Mutating a minibinder against biotin carboxyl carrier protein

The starting design is a 90-residue minibinder that sets two helices against the strands and loops of its target, the biotin carboxyl carrier protein of acetyl-CoA carboxylase from Planctomycetota. All structures and binding outcomes here come from computation, not measurement.

Target sequence: MDLIEKVKNLILLMNENGLAEMEVEEESTKIRLKRNSQDAIQTSIHLPDVKSSLPESPTQYLTSQSESNISEVVAPMVGTFYTSAPGAEPYVAVGDEVGEETVVCIIEAMKIMNEVKAETKGKIVEILVENGTAVEYGQPLFSVEASEE

Starting design: SSSEEVKRLVEELPEDYRELYEEIYEILKRGEVTEEALERIKERMKKLEDYESIELIFKILSKLRELMESKENKQFVFRIWIFWMKLKNQ

Predicted starting complex, target first:
């Protein structure tokens, strides 16, 4: 079950039972929810572009903030991750701007080099895999802060 | 200026390593990137022990922009590089 779906279900239970606070722990994941009946007073803090200033409920607040402006570049195949072509500088570093056609890395499979394109526009925030390590299909390789649009 | 940098880097190579570079260069130039050529290069690499000079060969190859536009040439150089990475890590 997706974490977001779990949170939504817990909020429904919390509302149905009139609970002020709920905490659930499952394996390595801990979710704590607290109803802030008094926090409406503190929403007057002036923060432009702060997501918490939205009129949405605390439930949507958590959901919205966890996934807004970050895209991931994922591995299109199983293989070995490399940051550069042989003898060359890395394709990208943290802080670099990329476009949809920008090559960001190589994945080697069965002795064949496969250039991976970002397929999104934005700025590299994090490189999630070390050079020379194995990756799985769909494994996140880079975090990209998306450009508007 | 890129041509001048390549010439300068090639002059830094010890003789055995320059010969290896030149053989790779001719393979790429002729477009004869065959399995036989690959195995020949691998065997020559096994006999060479100066890993810094081999790294310099790859640096030089990366600067050969016209030859490296070819997908087949890129794949050939990449396969040599993977072999060298394994050899270096033994």
């Amino acid at each position: 079950m997706d974490l977001i779906e779990k949170v939504k279900n817990l909020i429904l239970l919390m509302n149905e039972n009139g609970l002020a606070e709920m905490e659930v722990e499952e394996e390595s994941t801990k979710i704590r929810l607290k109803r802030n009946s008094q926090d409406a007073i503190q929403t007057s803090i002036h923060l432009p572009d702060v997501k918490s200033s939205l009129p949405e409920s605390p439930t949507q607040y958590l959901t919205s903030q966890s996934e807004s402006n970050i895209s991931e570049v994922v591995a299109p195949m199983v293989g070995t991750f490399y940051t550069s072509a042989p003898g060359a500088e890395p394709y990208v570093a943290v802080g670099d701007e990329v476009g949809e056609e920008t090559v960001v890395c190589i994945i080697e499979a069965m002795k064949i080099m496969n250039e991976v394109k970002a397929e999104t526009k934005g700025k590299i925030v994090e490189i999630l895999v070390e050079n020379g390590t194995a990756v799985e299909y769909g494994q996140p390789l880079f975090s990209v802060e998306a450009s508007e649009e | 200026s890129s041509s001048e940098e390549v010439k300068r880097l090639v002059e830094e190579l010890p003789e055995d390593y320059r010969e290896l570079y030149e053989e790779i260069y001719e393979i790429l130039k002729r477009g004869e990137v065959t399995e036989e050529a690959l195995e020949r290069i691998k065997e020559r690499m096994k006999k060479l022990e100066d890993y810094e000079s081999i790294e310099l060969i790859f640096k030089i190859l990366s600067k050969l922009r016209e030859l490296m536009e070819s997908k087949e040439n890129k794949q050939f150089v990449f396969r040599i590089w993977i072999f060298w990475m394994k050899l270096k890590n033994q």

On binder helix 6, F78 nestles among target Y82, P86, I106, E108 and M113. Binder W81, I82 and M85 gather around target Y82, while binder K74 and Q75 meet the strand carrying target M113. Binder F58, S62, V77 and W81 cover the target's P86–A88 loop. Each trial mutates the template, meaning the best binder so far.

Trial 1. What does F78W+R79V do?

Prediction: The variant underperforms in silico. Binder F78 is central, whereas R79 only grazes target K111. Tryptophan may fit the site less well, but no reliable pose emerges, and the two effects cannot be separated.

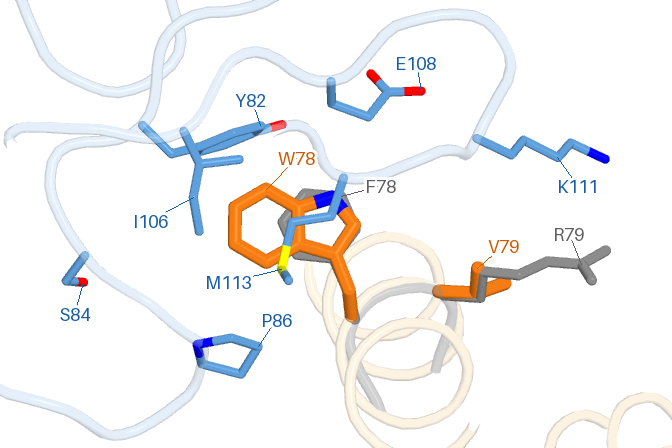
F78W+R79V overlaid on the template's pose, with old side chains gray, new ones orange, and target residues, including Y82, P86 and K111, blue. The close-ups each come from a single predicted structure, whose polar contacts are dashed; the discussion ignores those that don't recur across predictions.

Trial 2. How does S62F+I82W fare?

Prediction: Predicted affinity is lower. Phenylalanine cannot make serine's hydrogen bond to the target's G87 backbone, and tryptophan adds bulk where isoleucine meets target Y82. Crowding is plausible, though the variant's placement is uncertain.

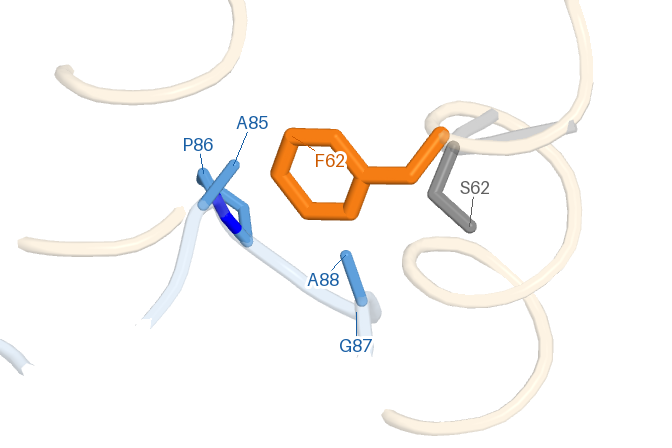
S62F overlaid on the template's pose near target P86, G87 and A88.

Trial 3. What follows from S62E+F78L?

Prediction: The pair is predicted to destabilize the complex. Glutamate brings charge to a position facing target G87 and A88, and leucine removes the central aromatic ring. Either could matter, and the new contacts are unresolved.

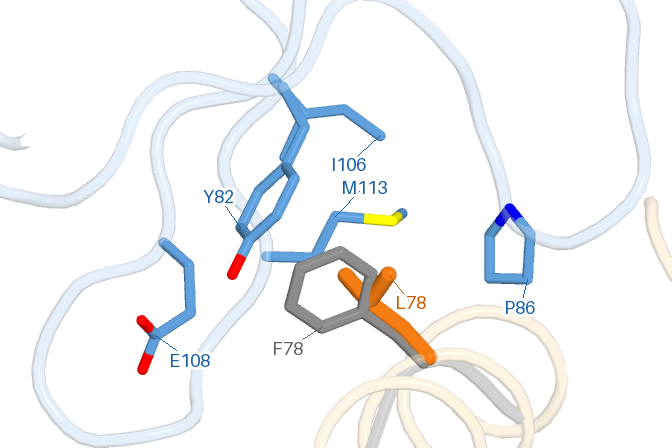
F78L overlaid on the template's pose among target Y82, I106 and M113.

Trial 4. How does F58P+K74Q compare?

Prediction: It underperforms in silico, with no dependable pose. Proline removes a ring resting on target P86 and may distort binder helix 4. Neutral glutamine cannot keep lysine's salt bridge to target E115.

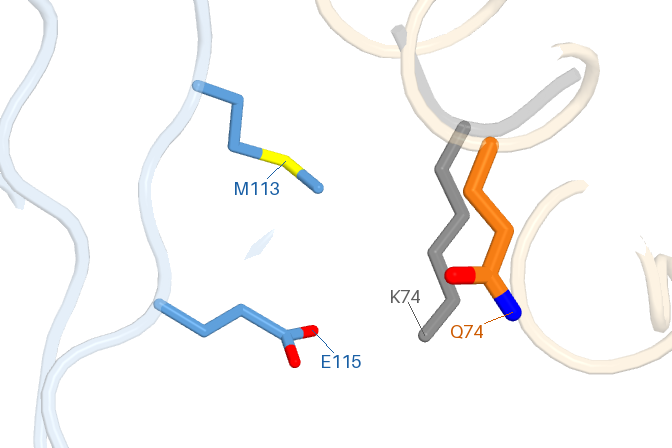
K74Q overlaid on the template's pose beside target M113 and E115.

Trial 5. What happens with Q75V?

Prediction: This single mutation lowers predicted affinity. Binder Q75 lies against target I112 and M113 and hydrogen-bonds to the latter's backbone. The variant cannot be placed reliably, but valine's short, nonpolar side chain cannot supply that bond, a likely cause.

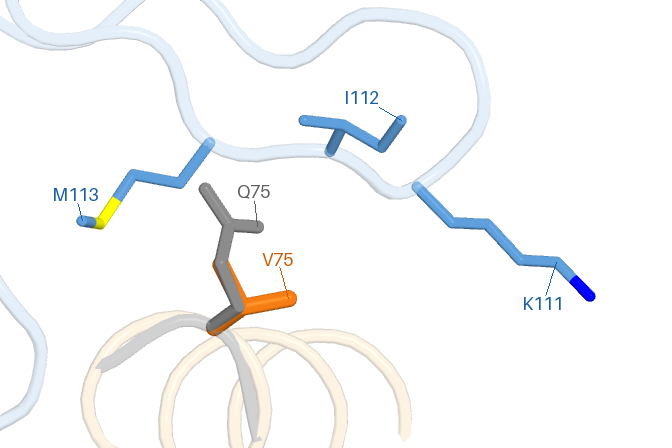
Q75V overlaid on the template's pose near target K111, I112 and M113.

Trial 6. What is the effect of F78Q+I82V?

Prediction: The template outperforms this variant in silico. A polar amide replaces the central ring, and valine shortens a side chain touching target Y82. Lost nonpolar packing is a reasonable inference, without a trustworthy pose to confirm it.

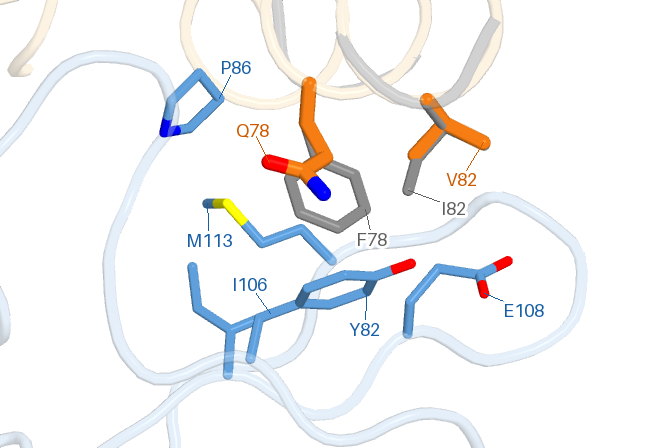
F78Q+I82V overlaid on the template's pose near target Y82, P86 and I106.

Trial 7. What about F78L+W81F?

Prediction: Predicted affinity falls, and the binding geometry is uncertain. Both original residues touch target Y82 and P86, and their smaller replacements may cover those rings less fully.

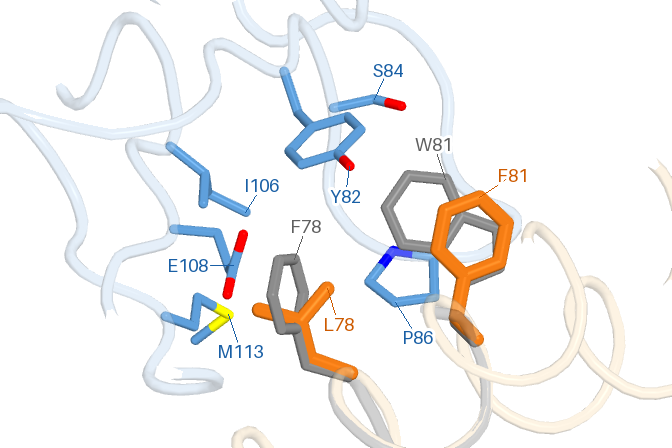
F78L+W81F overlaid on the template's pose against target Y82, P86 and M113.

Trial 8. How does F78Y perform?

Prediction: It is predicted to destabilize the complex. Tyrosine keeps the ring and adds only a hydroxyl, which may be costly to bury near target I106 and M113. The modelled pose is too doubtful to settle this.

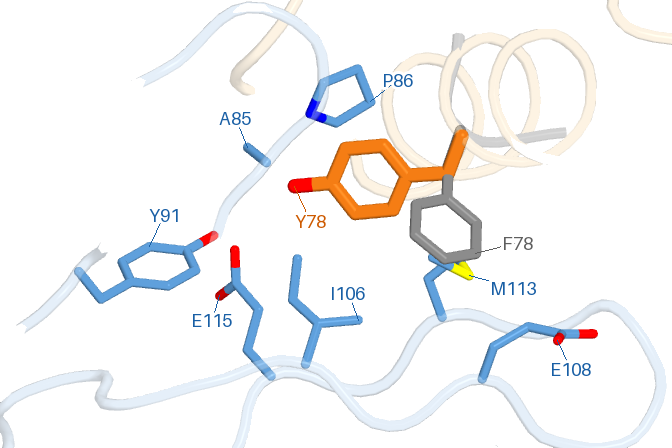
F78Y with target P86, Y91, I106 and M113.

Trial 9. And F78N?

Prediction: Asparagine underperforms in silico and yields no convincing pose. Small and polar, it probably cannot replace phenylalanine's broad contact across the target's strands and P86.

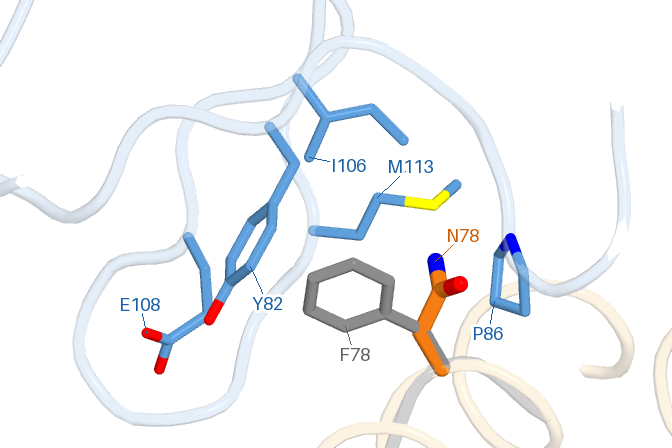
F78N overlaid on the template's pose among target Y82, P86 and I106.

Trial 10. What does F78V+R79Q change?

Prediction: Predicted affinity is lower, so the starting design remains the template. Valine lacks phenylalanine's reach, and glutamine removes a charge at the edge of target K111. With the new contacts uncertain, neither can be singled out.

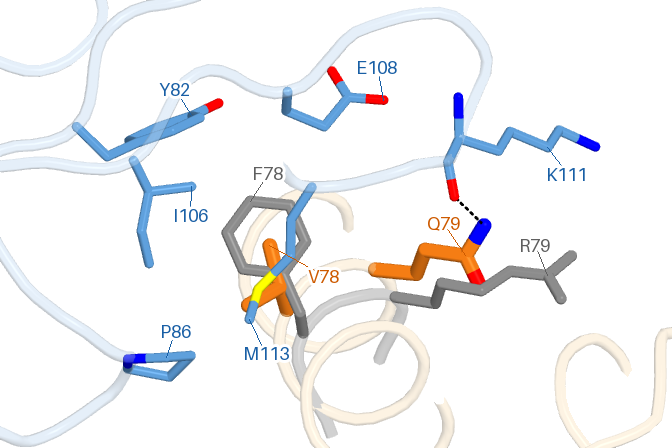
F78V+R79Q with target Y82, I106, K111 and M113.

Trial 11. How does I82L fare?

Prediction: It outperforms the template in silico by a wide margin and is carried forward. Isoleucine touches only target Y82, whereas leucine also reaches target E108 and K111, although binder K74 loses its contact with target M113. Leucine is the same size but branches farther from the backbone, which may let it lie against the carbon-rich stems of those charged side chains. It also generally suits helices better.

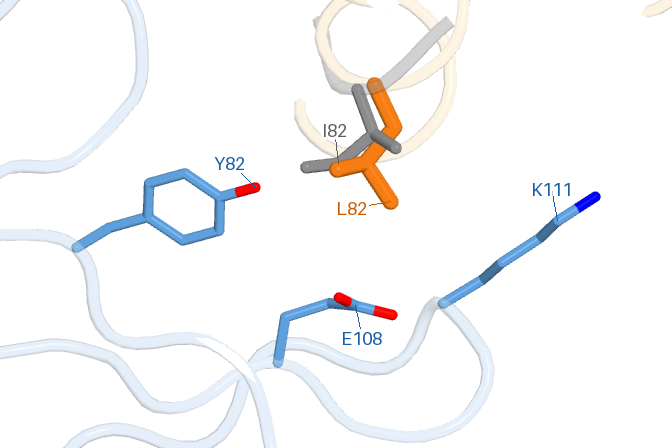
I82L with target Y82, E108 and K111.

Trial 12. With L82 in the binder, what does F78W+R79Q do?

Prediction: The variant underperforms in silico. Tryptophan meets the same target residues as phenylalanine, and glutamine brushes target K111 just as arginine does. The contacts do not explain the loss.

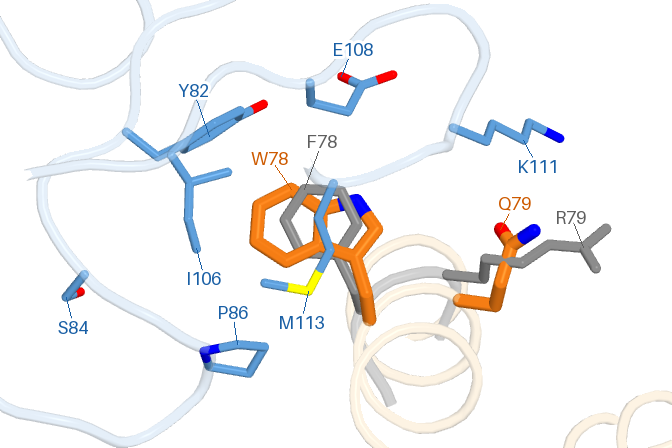
F78W+R79Q with target Y82, P86, K111 and M113.

Trial 13. What comes of W81M+L82Q?

Prediction: Predicted affinity is far lower, and no reliable pose emerges. Methionine gives up the flat ring against target Y82 and P86, while glutamine puts a polar group in leucine's place. Both may erode nonpolar packing.

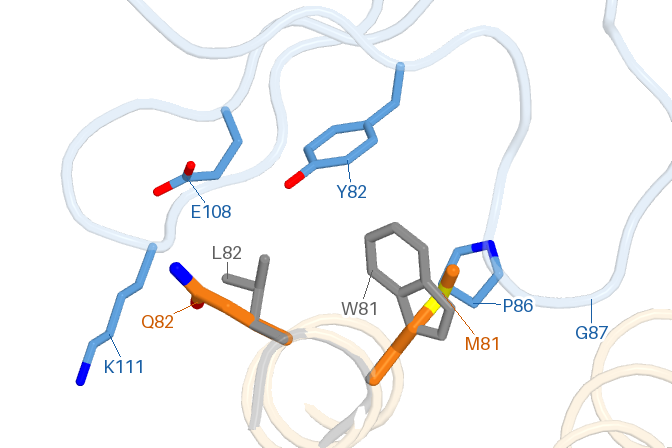
W81M+L82Q overlaid on the template's pose near target Y82, P86 and E108.

Trial 14. How does R79Q+W81I compare?

Prediction: It is predicted to destabilize the complex severely, leaving the binder's placement uncertain. Isoleucine probably cannot span target Y82 and P86 as tryptophan does. R79Q also appears in the milder loss of trial 12, which points toward W81I without isolating it.

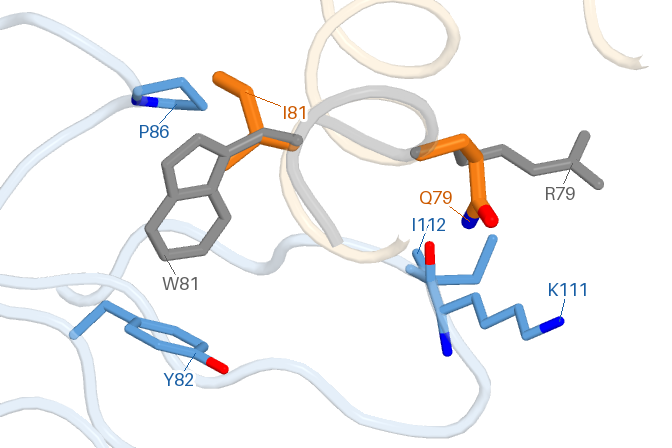
R79Q+W81I overlaid on the template's pose near target Y82, P86 and K111.

Trial 15. What happens with S62A+M85Q?

Prediction: Predicted affinity is higher, and both mutations join the template. Alanine stays against target G87 and A88 without serine's hydrogen bond, so that bond appears dispensable. Binder M85 has no persistent target contact in this template, nor does Q85. Alanine's helix preference or glutamine's compatibility with water might help, but the contacts leave the gain unexplained.

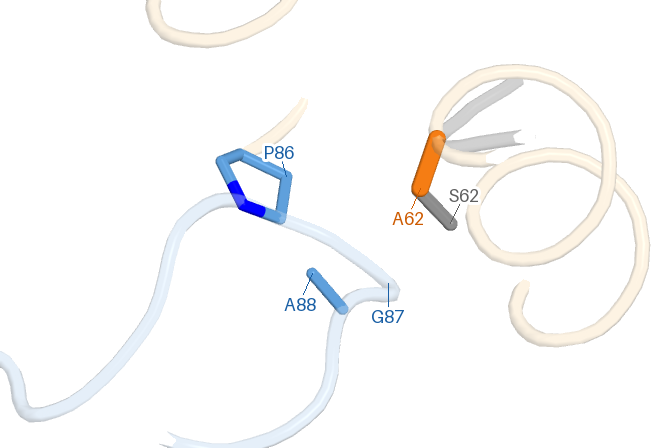
S62A with target P86, G87 and A88.

Trial 16. What is the effect of K74R+K86D?

Prediction: The pair is predicted to stabilize the complex and is kept. Arginine preserves the salt bridge to target E115 but lacks the contact with target M113 that lysine has regained in this template. Binder K86 sits near the likewise positive target K111, whereas D86 makes no lasting contact. Relief of repulsion is plausible, though neither mutation is tested alone.

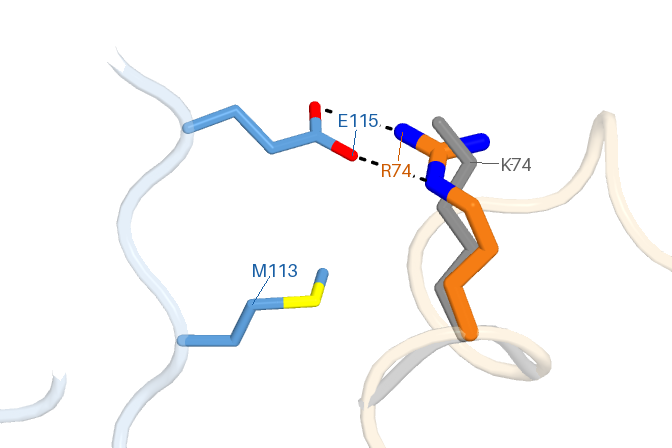
K74R with target M113 and E115.

The best design carries S62A+K74R+I82L+M85Q+K86D. It far outperforms the start in silico, and its interface is modelled with confidence.

Final design: SSSEEVKRLVEELPEDYRELYEEIYEILKRGEVTEEALERIKERMKKLEDYESIELIFKILAKLRELMESKENRQFVFRIWLFWQDLKNQ

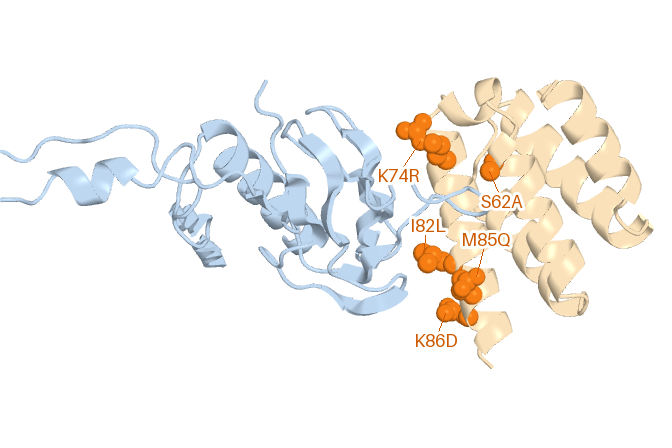
The whole final complex, with the target pale blue, the binder pale orange, and side chains that differ from the start as orange spheres.

Against this target, the predictions favor an aromatic core: binder F78 among target Y82, P86, I106, E108 and M113, and binder W81 across target Y82 and P86. Beside them, leucine at binder position 82 reaches target E108 and K111, the only gain traced to a single mutation. Nonpolar binder residues F58 and V77 cover target P86, with small A62 against the same loop.

At the rim, the predictions favor binder Q75, which finally hydrogen-bonds to the backbone of target K111 and M113, and a positive side chain at binder position 74 facing target E115. They argue against replacing binder F78 or Q75 and, from paired mutations only, against shrinking W81, putting proline at 58, adding bulk at 62, making 82 polar or keeping a positive charge at 86.